Changes to a nanobody against a Thiomicrospira isomerase

The target is 1-(5-phosphoribosyl)-5-((5-phosphoribosylamino)methylideneamino)imidazole-4-carboxamide isomerase from Thiomicrospira.

Target sequence, possibly a single domain: MSSMPVVTDIKIKQKSCLLVASFNTGEVFEYSFEYLRVFSPSAEVTGHTPDQAVLQLNKQKVNIEGIVPVGNYAIQIHFNDGHNSGIYSWDTLYSLGKNYQTNWQDYLAKVAKIAQSKVENKQGQTP

Starting nanobody, numbered sequentially: EVQLVESGGGLVEAGGSLRLSCVASGLGFAKVSYAWFRQVPGQEREFVSHISWLGDRTYYADSVKGRFTISRDNAKNAMYLQMNELKPDDTAVYYCAAWVLRPLSPDVLELRRFWGQGTQVTVSS

This is the structural model for those sequences.
């Protein structure tokens, strides 16, 4: 069993809308508020199984209103859209940081698919 | 400056109860979450319990769930840990912790954790 990464520092860059987490591995990850909101590990977002995940749209302007530690190894993030049920363990934050590129491209592909579906619906209806 | 002062520790027989208090100063109107940790010499501090800034969410380590209750009184800037059905394994120094988002610069906030000095709880068999 490998040791789990541990967050050593958390900063909020307000103008850039970034949460910056430093880990005991020496790694430093920046998470946009949108990214954290879209990939919130709450049941509202992920559902109870991966197949139940709910695509989060229109989160480009969300802000973080608060960060509340949960135990020794997690934080709860409170967003200004009222979402506060996401508990981000250090393991979750590390995974989100390491997998940013893959997660974000997957999200953008899902968003693009919805936008294409809306265009096809408008073409099938007299615009 | 944020300061946390614990009290209420002591010696108690197994099965007994104690109530710990943590009083914070220097908070102003900051939103704070509180936690209790405990430490046995030679070991890392162990999470015990956490309460959100509104008090609407509480969390407990499995080892204390059902026996310990965390609460807060925001008017007094105080947090409490009611400890029932105490066991010798609960013997430790108990620390209050508070988490506060504080300005590091005009644009940057830093999540800072503050600790109290600790209060000894000793549970005899």

All structures and binding outcomes here are computed predictions, not measurements.

Candidate 1. Q: Suppose the binder's Leu111, in CDR3, changes to Asn. What happens to binding?
A: It is predicted to weaken greatly, and no reliable complex emerges. Leu111 pairs its backbone with target Ile10 and rests against Ile10 and Ile67, a greasy patch that probably suits a polar amide poorly.

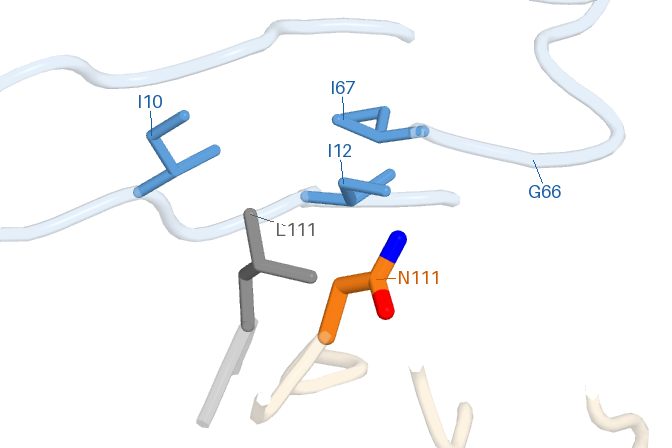
Leu111 to Asn, with the old side chain gray, the new one orange, and target Ile10, Ile12 and Ile67 blue. The close-ups each come from a single predicted structure, whose polar contacts are dashed; the text counts only contacts that most of the models share.

Candidate 2. Q: Does changing Val108 to Trp and Leu109 to Pro, in CDR3, tend to improve or spoil binding?
A: It badly spoils predicted binding, leaving the pose uncertain. Val108 touches target Lys11, while Leu109 touches target Gln14 and pairs backbones with Ile12. Proline lacks an amide hydrogen and may break that pairing, though the bulky Trp could also be responsible.

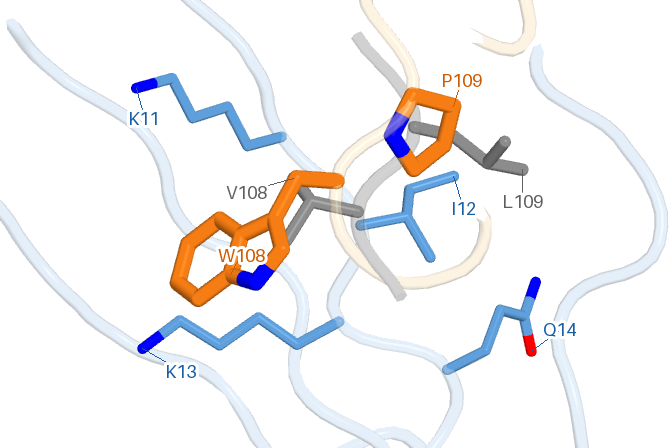
Val108 to Trp and Leu109 to Pro, beside target Lys11 through Gln14.

Candidate 3. Q: Would skipping Arg57 to Gln in CDR2, with Leu109 to Thr, mean missing a better binder?
A: Yes, predicted binding improves, and this becomes the running best. Gln57 gives up arginine's glancing contacts with target Gln76 and Asn84. Thr109 leaves target Gln14 but keeps the bond to Ile12, and its beta-branched shape may favor strand pairing. The pose shifts, bringing binder Trp53 onto target Val68 and binder Leu111 onto target Pro69. Neither change is tested alone.

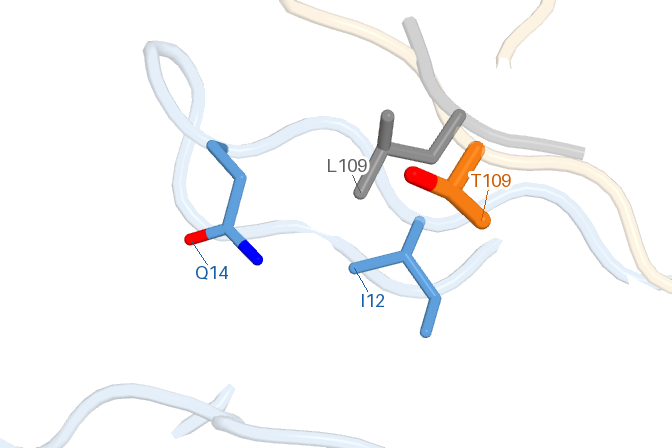
Leu109 to Thr, beside target Ile12 and Gln14.

Candidate 4. Q: How do Val108 to Leu and Arg113 to His, in CDR3, alter the interaction?
A: They leave its predicted strength about the same and are not kept. Leu108 retains target Lys11 but loses Lys13. His113 trades a hydrogen bond to target Asn72 for backbone pairing with Thr8, so gains and losses may cancel.

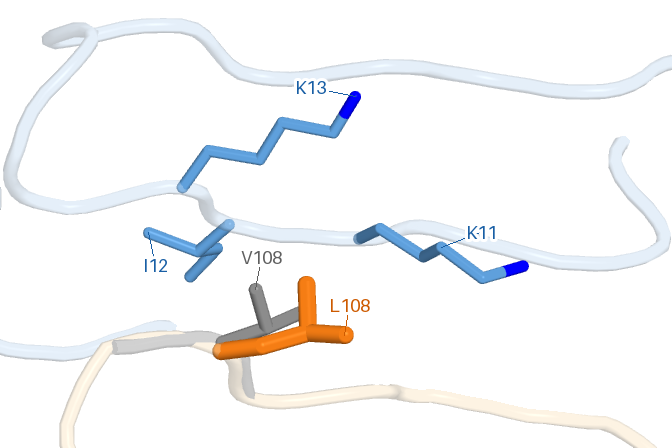
Val108 to Leu, beside target Lys11, Ile12 and Lys13.

Candidate 5. Q: With Ser33 to Thr in CDR1 and Thr109 to Pro, is the binder tighter or looser than the running best?
A: Far looser, by prediction, with no dependable pose. Ser33 only grazes target Pro69, whereas Thr109 bonds to target Ile12. Proline is again the likelier culprit, though it is not isolated.

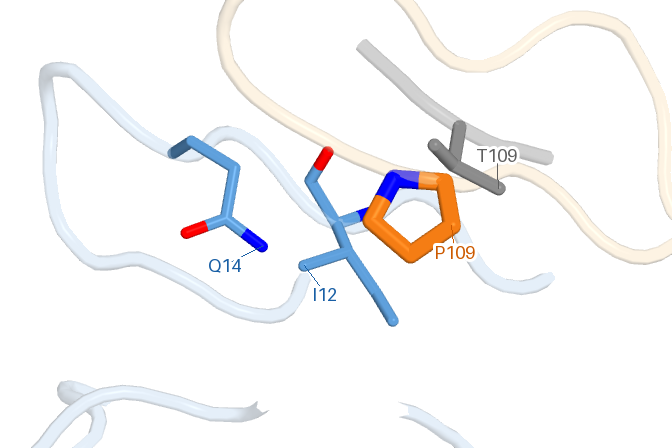
Thr109 to Pro, overlaid on the earlier pose beside target Ile12 and Gln14.

Candidate 6. Q: Suppose Thr109 changes to Ser. What happens to binding?
A: It is expected to weaken. The backbone bond to target Ile12 survives, so the contacts do not explain the loss. Serine lacks threonine's methyl branch and may hold an extended backbone less well.

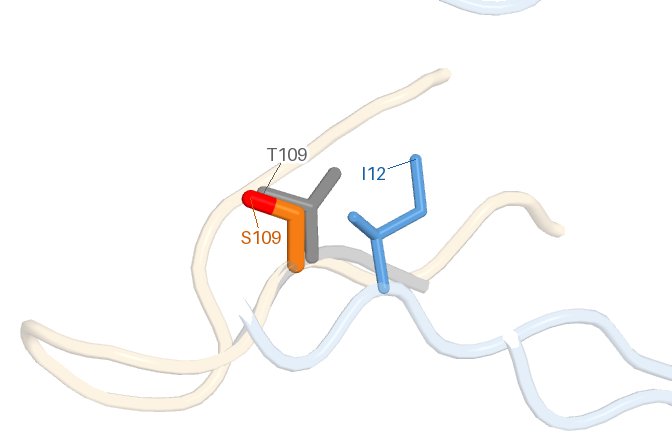
Thr109 to Ser, beside target Ile12.

Candidate 7. Q: Does Leu101 to Val, in CDR3, tend to help or harm binding?
A: It seems to do neither in the model, and Leu stays. The shorter side chain touches target Pro69 instead of Ile67, perhaps an even hydrophobic trade. Binder Glu110 and Leu111 also stop packing against target Lys11 and Ile10, respectively.

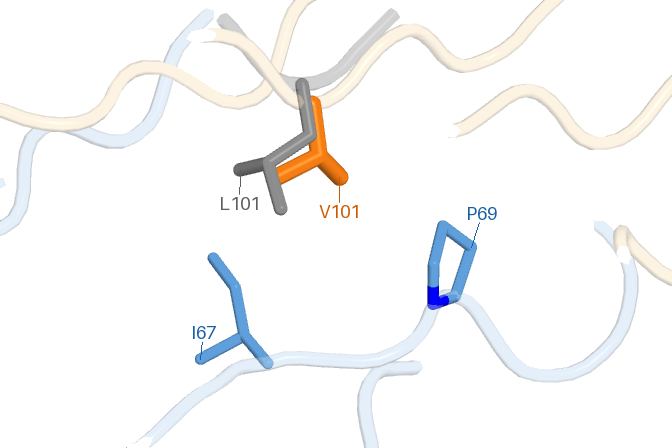
Leu101 to Val, beside target Ile67 and Pro69.

Candidate 8. Q: Would passing over Val108 to Pro mean missing a better binder?
A: No, predicted binding falls sharply, and the binder cannot be placed reliably. Val108 lies against target Lys11 and Lys13, between two binder residues that pair backbones with the target. Proline's ring may distort this stretch.

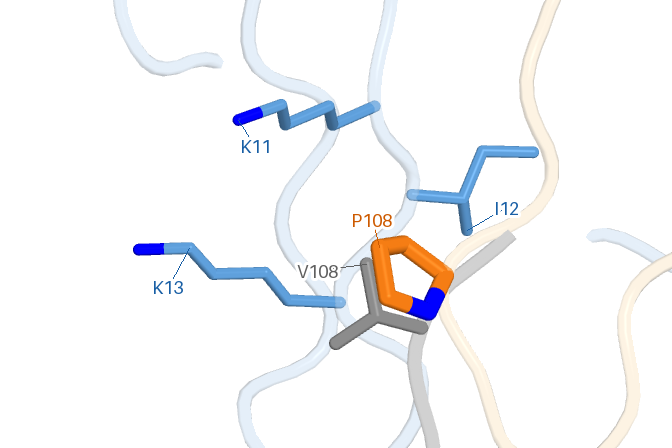
Val108 to Pro, beside target Lys11, Ile12 and Lys13.

Candidate 9. Q: How do Leu104 to Gly and Thr109 to Gln, in CDR3, alter the interaction?
A: The modelled interaction is greatly diminished, with no convincing pose. Glycine removes a side chain that leans on target Lys11, and glutamine removes the beta branch opposite target Ile12. Either could unsettle the loop.

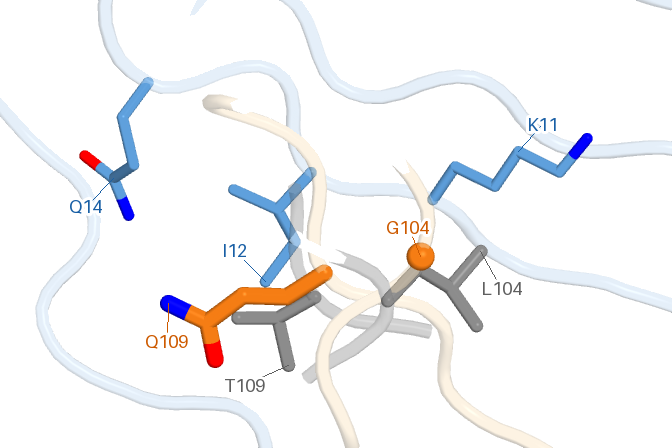
Leu104 to Gly and Thr109 to Gln, beside target Lys11, Ile12 and Gln14.

Candidate 10. Q: Does Trp99 to Arg, in CDR3, give a tighter or looser binder than the running best?
A: Tighter, as computed, and Arg99 is carried forward. Trp99 rests on target Val7, Pro69 and Trp90. Arginine keeps the Trp90 contact and hydrogen-bonds to target Asn72 and the Val7 backbone, so a long chain with a polar tip apparently fits better. Binder Arg113 also gains backbone pairing with target Thr8.

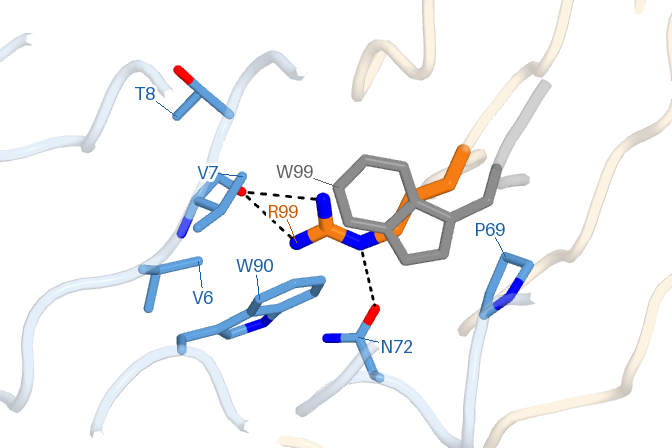
Trp99 to Arg, among target Val7, Thr8, Pro69, Asn72 and Trp90.

Candidate 11. Q: Suppose Tyr34, in CDR1, changes to Phe and Arg99 to Trp. What happens to binding?
A: It is predicted to weaken. Neither residue at 34 makes lasting target contact. Trp99 recovers its old packing but forfeits the hydrogen bonds to target Val7 and Asn72, which probably accounts for the decline.

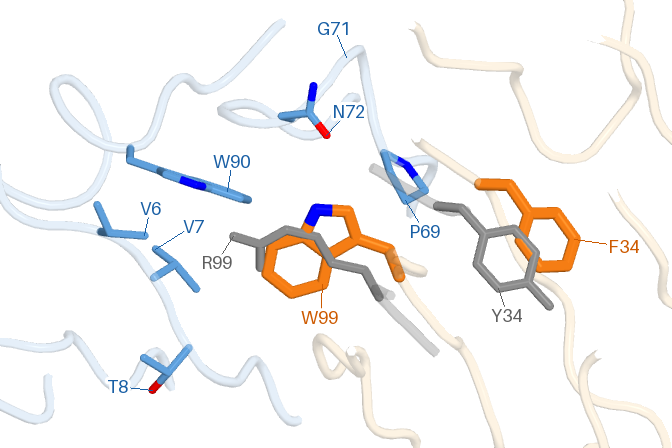
Arg99 to Trp and Tyr34 to Phe, with target Val7, Pro69, Asn72 and Trp90.

Candidate 12. Q: Does Tyr34 to Phe with Thr109 to Leu tend to improve or spoil binding?
A: It spoils predicted binding severely. Leu109 keeps the bond to target Ile12 and regains Gln14, while binder Trp53 loses target Pro69. The result fits a preference for beta branching at 109, although Phe34, still out of steady contact, could act indirectly.

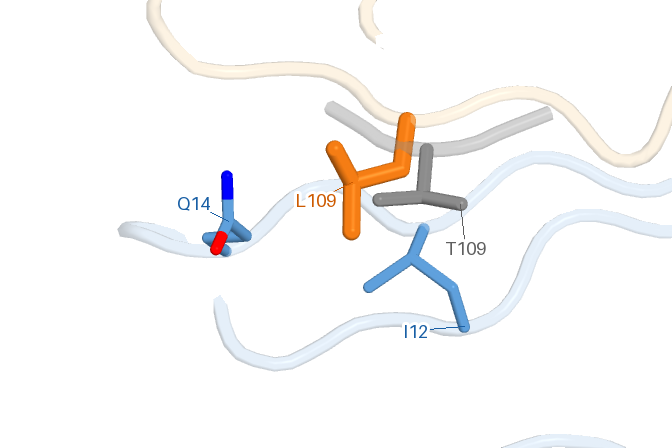
Thr109 to Leu, beside target Ile12 and Gln14.

Candidate 13. Q: Would leaving out Phe29 to Asn in CDR1, with Arg99 to Trp, mean missing a better binder?
A: No, computed binding declines. Position 29 has no stable target contact either way. This time Trp99 hydrogen-bonds to target Asn72, yet the bond to the Val7 backbone is again missing, as is binder Arg113's packing against target Thr8. Those losses may matter more.

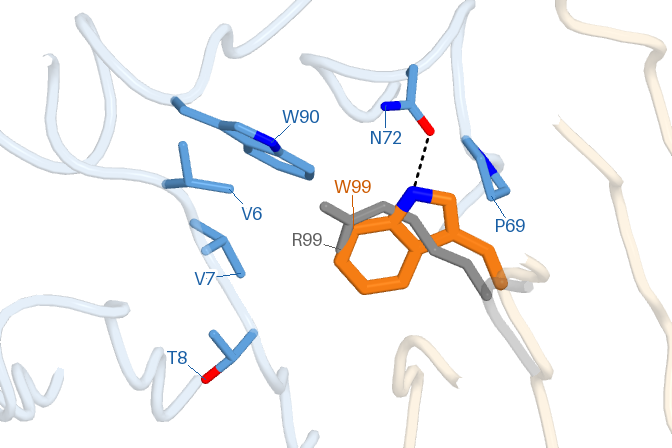
Arg99 to Trp, among target Val7, Thr8, Pro69, Asn72 and Trp90.

Candidate 14. Q: How does Gly55 to Asp, in CDR2, alter the interaction?
A: It is predicted to be much diminished, and no trustworthy pose remains. Gly55 does not consistently touch the target, so contacts offer no explanation. The loop may need a backbone shape that glycine adopts more easily.

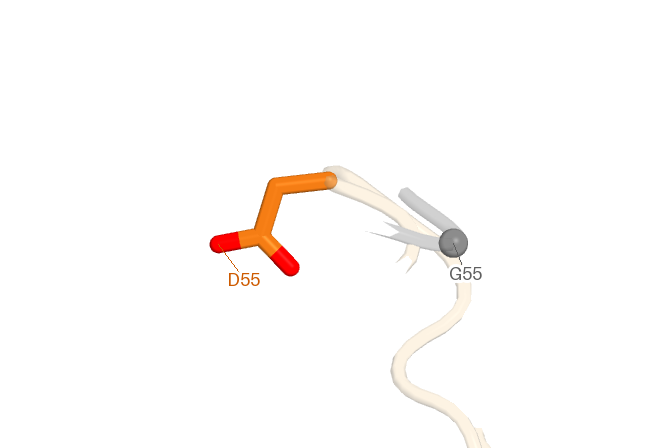
Gly55 to Asp, overlaid on the earlier pose, with no target residue near enough to draw.

Candidate 15. Q: With Asp107 to Tyr and Arg113 to Tyr, in CDR3, is the binder tighter or looser than the running best?
A: Much looser in the prediction, with its placement unresolved. Asp107 hydrogen-bonds to the backbone of target Gln14 and Lys15, and Arg113 pairs with target Thr8. Bulky rings could disturb either end of this paired stretch.

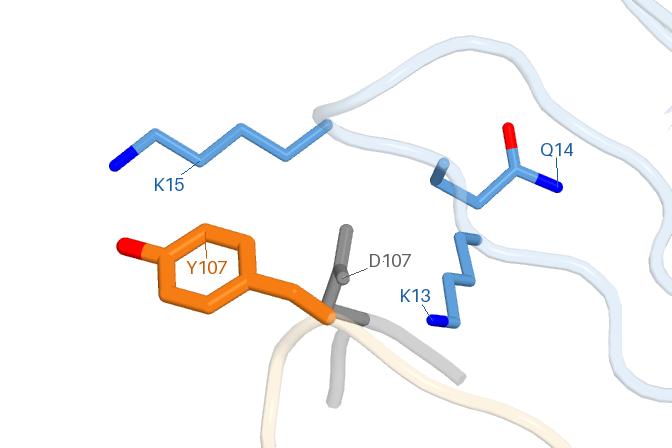
Asp107 to Tyr, beside target Lys13, Gln14 and Lys15.

Candidate 16. Q: Suppose Thr109 changes to Lys. What happens to binding?
A: It is expected to weaken. The bond to target Ile12 persists, but binder Leu101 loses target Ile67 and binder Val108 loses target Lys11. An unbranched residue may again brace the strand less well.

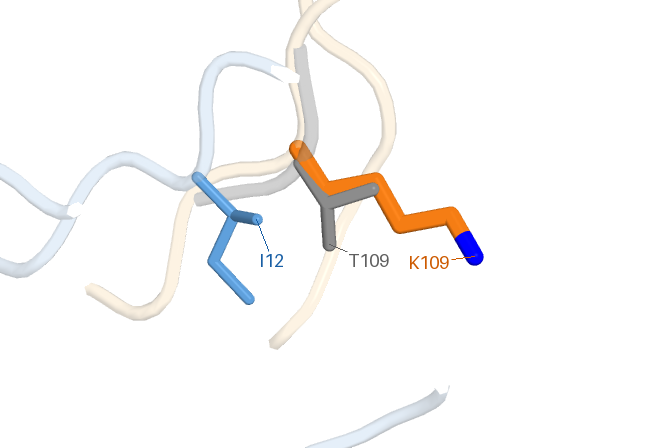
Thr109 to Lys, beside target Ile12.

Candidate 17. Q: Does Ser33 to Ala in CDR1, with Pro103 to Arg in CDR3, tend to improve or spoil binding?
A: It improves predicted binding, and both changes are kept. Ala33 settles against target Pro69, which serine only brushes, plausibly because a methyl group suits that nonpolar ring. Position 103 makes no lasting contact before or after but could affect loop shape, so the credit cannot be assigned.

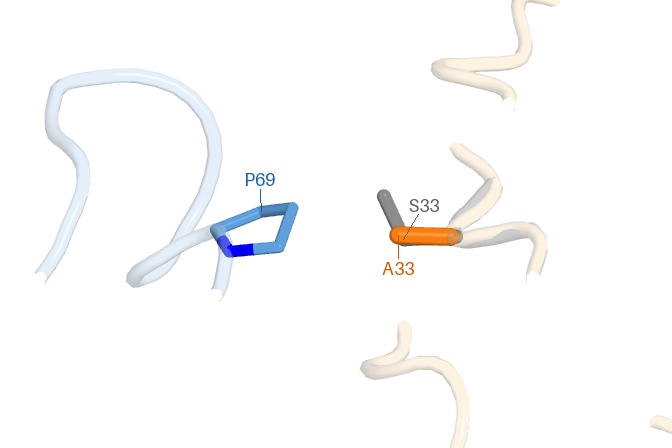
Ser33 to Ala, beside target Pro69.

Candidate 17 is the best overall, with a confidently modelled interface and far better predicted binding than the start. It carries Ser33 to Ala, Arg57 to Gln, Trp99 to Arg, Pro103 to Arg and Leu109 to Thr.

Final sequence: EVQLVESGGGLVEAGGSLRLSCVASGLGFAKVAYAWFRQVPGQEREFVSHISWLGDQTYYADSVKGRFTISRDNAKNAMYLQMNELKPDDTAVYYCAARVLRRLSPDVTELRRFWGQGTQVTVSS

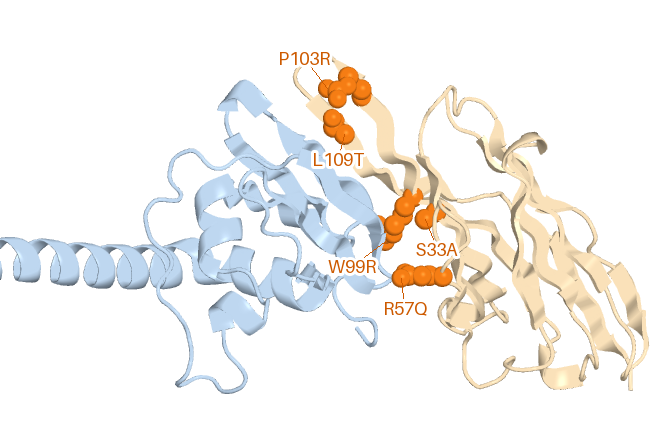
The final complex, with the target pale blue, the binder pale orange and side chains that differ from the start as orange spheres.

The predictions favor a CDR3 that runs along the target's strand, with binder positions 107, 109, 111 and 113 pairing backbones with target Gln14, Ile12, Ile10 and Thr8, respectively. The favored design has hydrogen-bonding Asp at 107, an aliphatic residue at 108, beta-branched Thr at 109, and hydrophobic Leu at 111 against target Ile10, Ile67 and Pro69. Its Glu110 forms a salt bridge with target Lys11, despite lying near Asp9.

Beside that strand, the predictions favor Arg at 99, reaching the target's Val7 backbone and Trp90. Binder Ala33, Trp53 and Leu101 supply nonpolar cover for target Ile67 through Pro69. They argue against Asn at 111, Pro at 108, Asp at 55 and every tested alternative to Thr109. Gly at 104 and Tyr at 107 or 113 are also suspect, though each appears only alongside another change.